# Substitutions in a minibinder against a SprT-like protein

The target was a SprT-like domain-containing protein, or possibly one domain of it, from a Candidatus Moranbacteria bacterium.

Target sequence: MKVHIIYDRKRIAKELLFIQKHVNHFTQNDMFFYFPFDAHSALRSDDVQHQIRLDEEKYQIKNAQKTITTAWRKKEHDVFCALQQYNARHKTLTLHNRYDCFLTFYGCYGYYNAPHELFINIDAPIEDMLMTIAHELLHLCIYAKTAQMSYQETEQAVDDLFFKANLHKIFPHYTAQKIKS

Starting minibinder, 63 residues: MKITIEFRVGSSEYKIEIIRDENGRTYARLYRRVGPDEWELIAAYRRLSPRTLIEILEFLARR

A model of the two together, with the target as the first chain:
């Protein structure tokens, strides 16, 4: 099982429509997000391409892709071993042989598209990016059970799984999302 | 912590909210006024820097 770290300019441009549709969600939940386009106007191709070129240069995207790929590979075996061990006992996870992790500049820190796709914002410390990859991977692993749940219930289920599968031993700085009583 | 900068460009009023979360990360949101106590989010940015401010001003000039 493997997560492929991908930079695809065309996919980043396509995902801007998804991010635009969710700006109210990000705002209402006090989430970080980056969207330097008019939230209420059609995205113009020349503006999008210009901004992508600026961000590619700013973040040195080719070097960033190499760095995050190397760092993820150091933890990947342990992550999938932990998930396979959990699934052997509980049989509640859907595990695939391949996941695609698209690096992006835009949107929140991370999100997913079932069944096999993750999206990670590169504007974060590398350890936070790795923890976000693991977090979004867990969303995909339990998507069949959480698809009808609320946002809060889904995030709680992912955090519970993170600790129950012992991923916190791989990512010791991982913190559960704060749940208001 | 939240810092707000309100300003006018032409006939439109805007504000930039600079937000520092509990992890010490900062980011900025750009709003346009649409009523006396109503603001509409129009874009979201990373931490406010001189370069980010120039990006925001250029964005508003294109509208």
């Amino acid at each position: 099982m493997k997560v492929h770290i991908i930079y695809d300019r065309k996919r980043i441009a396509k995902e801007l429509l998804f991010i635009q549709k969710h700006v109210n969600h990000f705002t209402q939940n006090d989430m970080f997000f980056y969207f330097p386009f008019d939230a209420h106007s059609a995205l113009r191709s020349d503006d999008v391409q210009h901004q992508i070129r600026l961000d590619e240069e700013k973040y040195q995207i080719k070097n960033a892709q190499k760095t995050i790929t190397t760092a993820w590979r150091k933890k990947e075996h342990d992550v999938f071993c932990a998930l396979q061990q959990y699934n052997a006992r509980h049989k509640t996870l859907t595990l695939h042989n391949r996941y695609d992790c698209f690096l992006t500049f835009y949107g929140c820190y991370g999100y997913y598209n079932a069944p096999h796709e993750l999206f990670i914002n590169i504007d974060a410390p590398i350890e936070d990016m790795l923890m976000t990859i693991a977090h979004e991977l867990l969303h995909l692993c339990i998507y069949a059970k959480t698809a009808q749940m609320s946002y809060q219930e889904t995030e709680q289920a992912v955090d519970d799984l993170f600790f129950k599968a012992n991923l916190h031993k791989i990512f010791p700085h991982y913190t559960a999302q704060k749940i208001k009583s | 912590m939240k810092i707000t900068i309100e300003f006018r460009v032409g006939s439109s009023e805007y504000k930039i909210e600079i937000i520092r979360d509990e992890n010490g990360r900062t980011y900025a949101r750009l709003y346009r006024r649409v009523g006396p106590d109503e603001w509409e989010l129009i874009a979201a940015y990373r931490r406010l820097s001189p370069r980010t401010l120039i990006e925001i001003l250029e964005f508003l000039a294109r509208r």

The site centred on a target loop running from Asp30 to His40, rich in aromatic residues. Around it lay the target's helical residues Val23, Thr27, Lys58 and Tyr59, and its loop residues Phe105 and Asp123. The binder met this surface mainly with its third and fourth strands, the following loop and a helix.

All structures described here, and every gain, loss or lack of change in binding, were computed rather than measured.

## Design 1: F59L

F59L was predicted to bind more tightly than the starting design. In the binder's helix, Phe59 had packed against target Phe37 and Asp38, whereas leucine touched only Phe37. The smaller hydrophobic side chain may have fitted more comfortably, although the contacts alone did not explain the gain. F59L was carried forward.

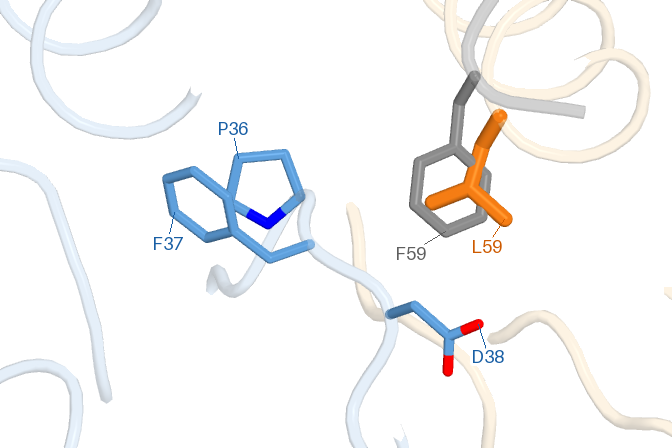
F59L beside target Phe37 and Asp38, with the old side chain gray, the new one orange and the target's residues blue. These views use one predicted model apiece and draw its polar contacts as dashes; the description keeps to bonds found in a majority of the models.

## Design 2: I42L/A44G

With I42L/A44G, the modelled interaction got weaker than in the best design so far. On the binder's fourth strand, Ile42 and Ala44 had formed backbone hydrogen bonds with target Ala39 and Phe35, and packed against Asp38 and Phe33, respectively. The variant could not be placed reliably on the target, so neither substitution could be singled out. Both were dropped.

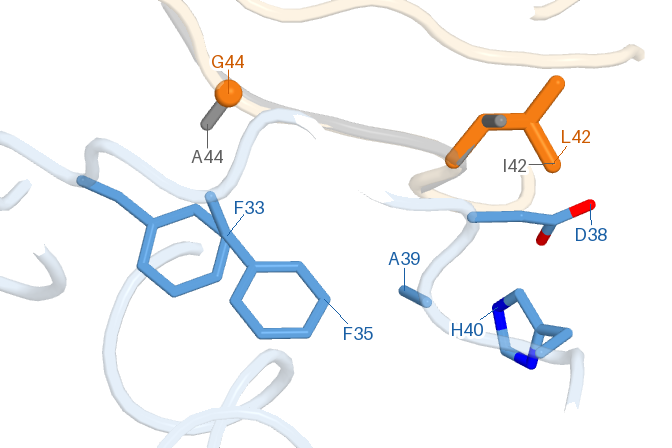
I42L/A44G near target Phe33, Phe35, Asp38 and Ala39.

## Design 3: R46K/R47E

R46K/R47E left predicted binding about the same. The binder's loop residue Arg46 had made salt bridges to target Asp55 and Asp123, and hydrogen bonds to Tyr34, Tyr59 and the Phe105 backbone. Lysine kept the last two bonds but neither salt bridge.

Next door, binder Arg47 had paired with target Asp123 while lying near the like-charged Lys58; glutamate paired with Lys58 instead. Gains and losses may have cancelled, and the pair was not kept.

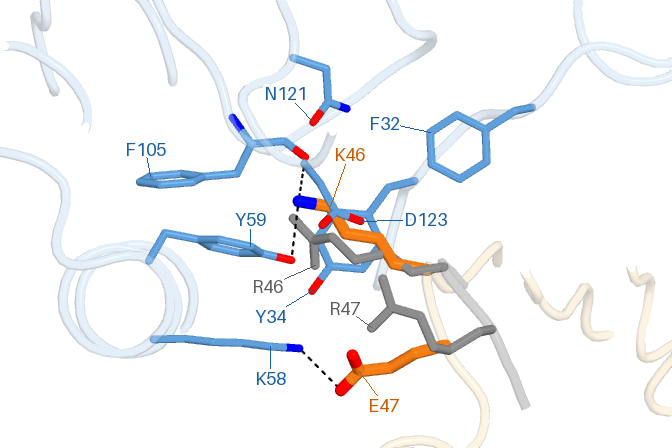
R46K/R47E among target Tyr34, Lys58, Tyr59, Phe105 and Asp123.

## Design 4: I42D/R46F

I42D/R46F was predicted to bind far more weakly, and no dependable bound structure emerged. Aspartate put a negative charge where binder Ile42 had packed against the acidic target Asp38, while phenylalanine could supply none of the polar side-chain interactions of binder Arg46. Either could have been costly, and both were discarded.

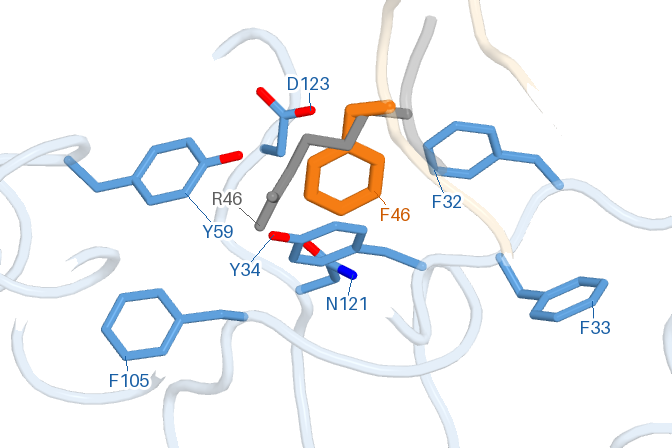
R46F with target Tyr34, Tyr59, Phe105 and Asp123.

## Design 5: L41P/Y45F

The modelled interaction was essentially unchanged by L41P/Y45F. On the binder's fourth strand, Leu41 had packed against target Val23 and Phe33. Proline exchanged Phe33 for Thr27 and preserved the backbone hydrogen bond to target His40. Binder Phe45 rested on target Pro36 as tyrosine had, suggesting that the ring sufficed for this contact. Neither substitution was retained.

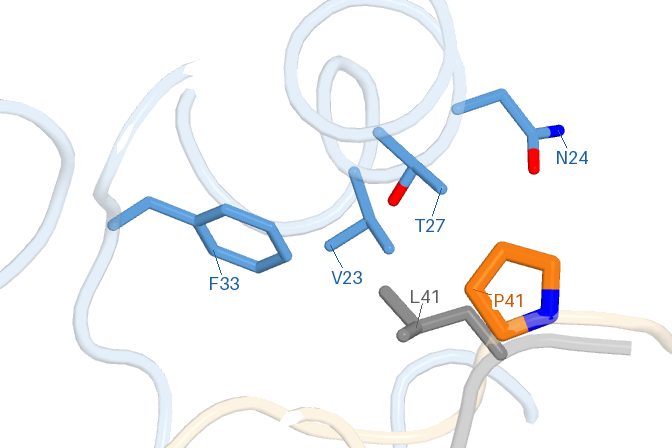
L41P facing target Val23, Thr27 and Phe33.

## Design 6: L41I

L41I made the modelled interaction stronger. Like leucine, binder Ile41 packed against target Val23 and Phe33 and hydrogen-bonded through its backbone to His40. Binder Leu59 also touched target Asp38, but it had done so in neutral designs too. Isoleucine branches at its beta carbon and favours strands, so it may have steadied the local backbone. This became the best design so far.

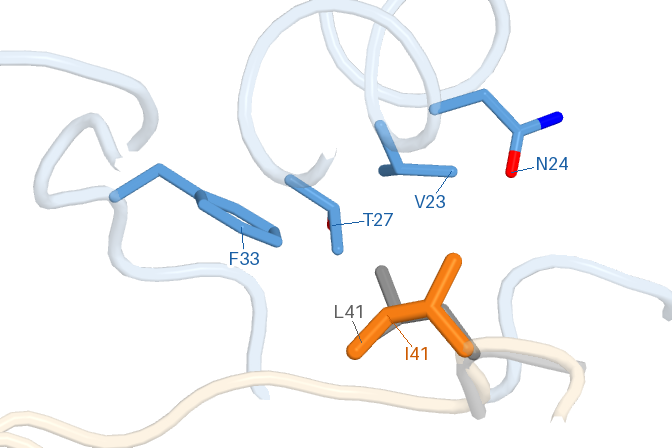
L41I facing target Val23, Thr27 and Phe33.

## Design 7: Y27W

Y27W made no appreciable difference to predicted binding. On the binder's third strand, tyrosine and tryptophan both packed against target Phe32. The larger ring found no additional partner and was not adopted.

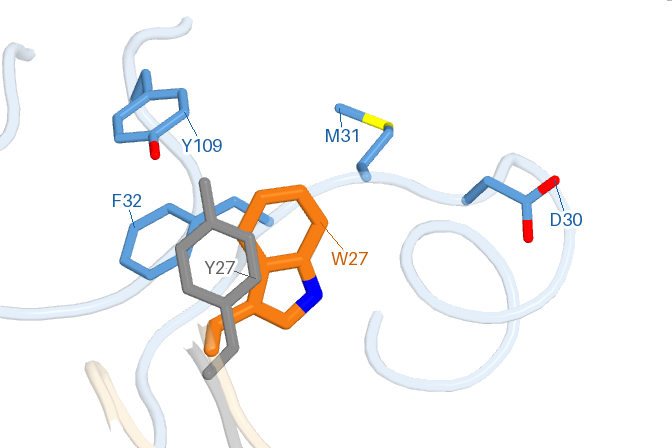
Y27W beside target Asp30, Met31 and Phe32.

## Design 8: Y45M

With Y45M, the modelled interaction became much weaker. Methionine still touched target Pro36, but neighbouring binder Arg46 lost its hydrogen bond to target Tyr34 and its salt bridge to Asp55. A flexible chain may have supported this end of the strand less well than a flat ring. Binder Tyr45 stayed.

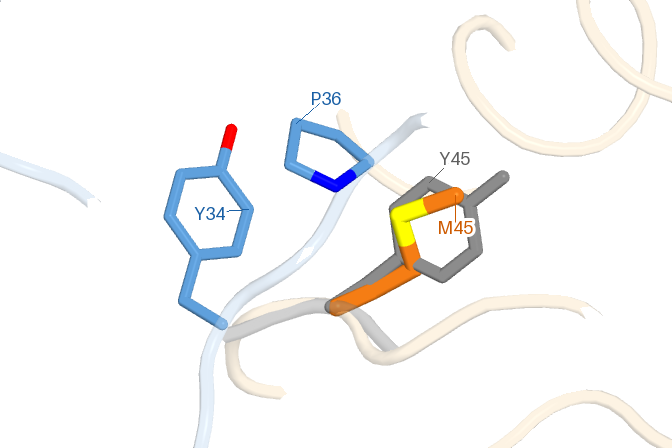
Y45M next to target Tyr34 and Pro36.

## Design 9: A43F/R46I

A43F/R46I was predicted to bind much more weakly, with its position on the target left uncertain. Binder Ala43, on the fourth strand, had only grazed target Phe35 and Phe37, and phenylalanine may have been too bulky there. Isoleucine also removed the charge and hydrogen-bonding groups of binder Arg46. These effects could not be separated, and the pair was rejected.

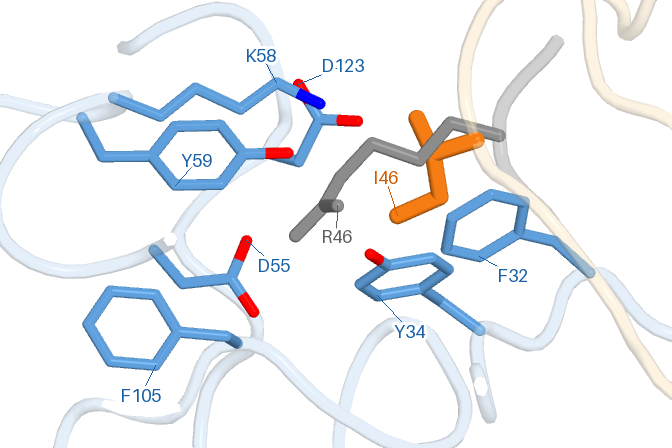
R46I among target Tyr34, Asp55, Tyr59 and Asp123.

## Design 10: Y45F/R46L

Y45F/R46L weakened the modelled interaction. Binder Phe45 maintained the contact with target Pro36. Binder Leu46 packed against target Phe32, Tyr34 and Asp123 but made none of arginine's hydrogen bonds or salt bridges. Since Y45F had appeared in a neutral design, losing these polar interactions was the likelier cause, though this was not isolated. Neither substitution was kept.

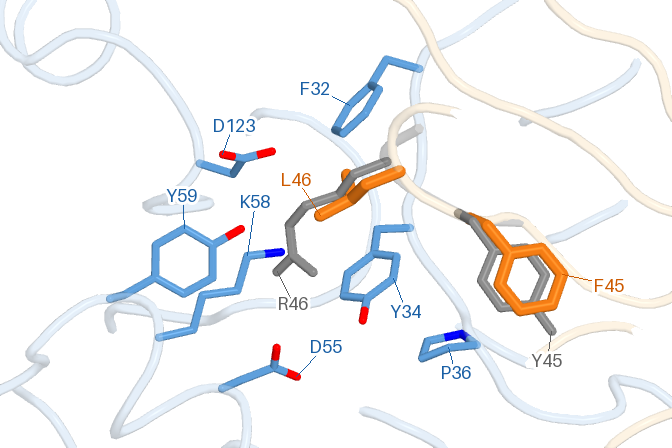
Y45F/R46L with target Phe32, Tyr34, Pro36 and Asp123.

## Design 11: Y27N/Y45A

For Y27N/Y45A, far weaker binding was predicted. The pair removed the binder rings that had covered target Phe32 and Pro36, and no trustworthy complex was obtained. Small side chains presumably could not replace that packing, although their separate costs were unknown. The best design so far remained design 6.

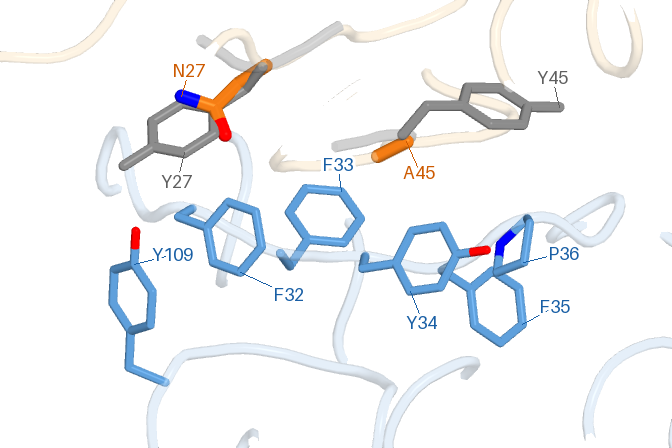
Y27N/Y45A, laid onto the earlier design's pose, near target Phe32 and Pro36.

## Design 12: E40R/A44G

E40R/A44G was predicted to bind more tightly. On the binder's fourth strand, Arg40 packed against target His40 as glutamate had. Binder Gly44 gave up alanine's contact with target Phe33 but kept the backbone hydrogen bond to Phe35. Elsewhere, binder Tyr27 gained packing on target Met31 and a hydrogen bond to the Asp30 backbone, while binder Arg46 lost its salt bridge to target Asp55.

The binder may have settled slightly differently, but neither substitution could be credited alone. Glycine, also present in design 2, was evidently tolerated in this setting. Both substitutions were carried forward.

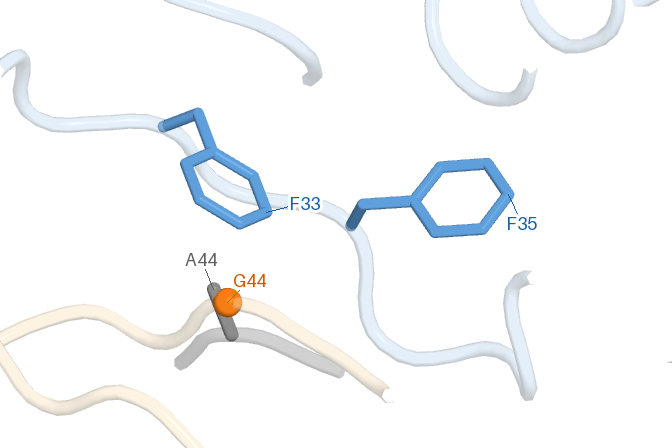
A44G alongside target Phe33 and Phe35.

## Design 13: Y27W

On the new background, Y27W left the modelled interaction about as strong as before. Binder Trp27 packed against target Asp30, Met31 and Phe32 but lost tyrosine's hydrogen bond to the Asp30 backbone. The exchange appeared to be even, and tyrosine remained.

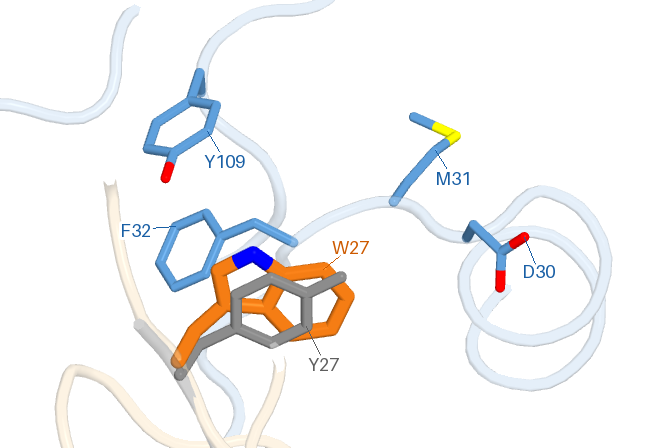
Y27W against target Asp30, Met31 and Phe32.

## Design 14: Y45F/E55D

Y45F/E55D was predicted to bind more weakly. Binder Phe45 again packed against target Pro36. In the binder's helix, Glu55 had hydrogen-bonded to target Tyr34, whereas aspartate, shorter by one methylene, made no lasting contact. Lost reach was a plausible explanation, although a cost from Y45F could not be excluded. The pair was set aside.

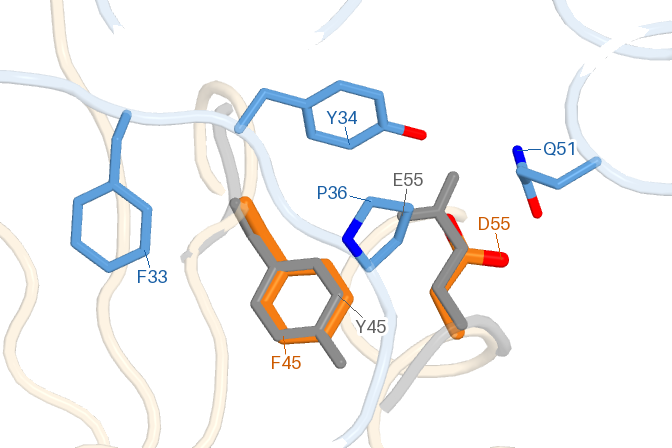
Y45F/E55D near target Tyr34 and Pro36.

## Design 15: I41N

The modelled interaction got far weaker with I41N, and the binder could no longer be positioned with confidence. Binder Ile41 had packed against target Val23, Asn24 and Phe33. Leucine, proline and isoleucine had all been accommodated, so asparagine's polar amide probably suited this largely hydrophobic patch poorly. Isoleucine was retained.

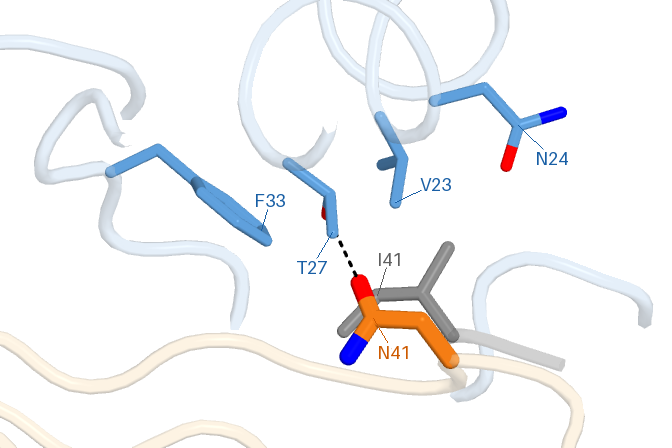
I41N facing target Val23, Asn24 and Phe33.

## Design 16: Y27W/R29Y

Y27W/R29Y strengthened the modelled interaction. On the binder's third strand, Arg29 had packed against target Thr27 and hydrogen-bonded to the Met31 backbone. Tyrosine kept both contacts, adding packing on target Phe33 and a hydrogen bond to the Phe26 backbone. Binder Trp27 covered target Met31 and Phe32.

Because Y27W alone had been neutral on this background, the gain probably came from R29Y, perhaps helped by the tryptophan. Both were kept.

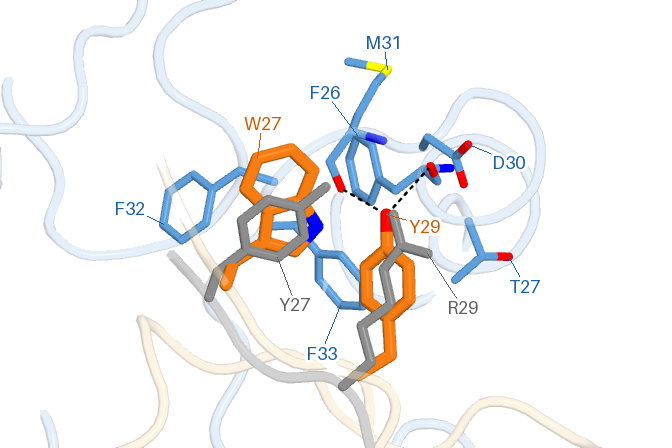
Y27W/R29Y with target Phe26, Thr27, Met31, Phe32 and Phe33.

## The final design and the target's preferences

Design 16 was the best overall, carrying Y27W/R29Y/E40R/L41I/A44G/F59L. Its interface was modelled with confidence, and it was predicted to bind far more tightly than the starting design.

Final sequence: MKITIEFRVGSSEYKIEIIRDENGRTWAYLYRRVGPDEWRIIAGYRRLSPRTLIEILELLARR

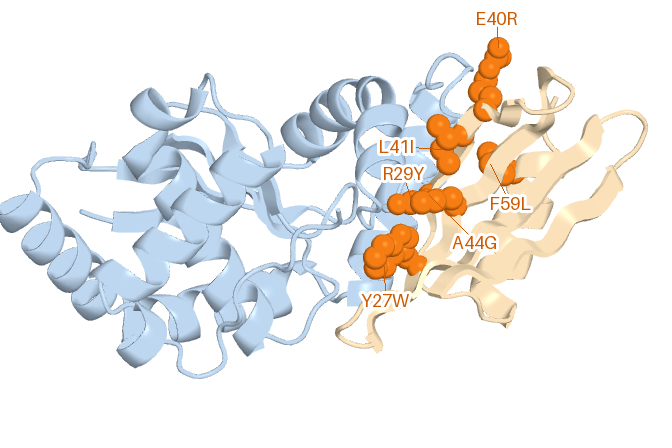
The final complex, with the target pale blue, the binder pale orange and side chains that differ from the start shown as orange spheres.

The predictions favoured a binder strand whose backbone, at positions 41, 42 and 44, bonded to target His40, Ala39 and Phe35. Its side chains did best with isoleucine at 41, against target Val23 and Phe33, and an aromatic ring at 45, on target Pro36. Arg40 and Gly44 helped as a pair. On the binder's third strand, tyrosine or tryptophan at 27 covered target Phe32, while tyrosine at 29 combined packing with hydrogen bonds to the target backbone.

Binder position 46 appeared to need a long, positively charged hydrogen-bond donor near target Tyr59, Phe105 and Asp123. In the binder's helix, the models preferred leucine at 59, against target Phe37, and probably glutamate at 55, long enough to reach target Tyr34.

The clearest binder substitutions to avoid were asparagine at 41 and methionine at 45. Hydrophobic residues at 46, replacement of Ile42, bulk at 43 and small side chains at 27 and 45 also accompanied weaker predicted binding, but were tested only in pairs.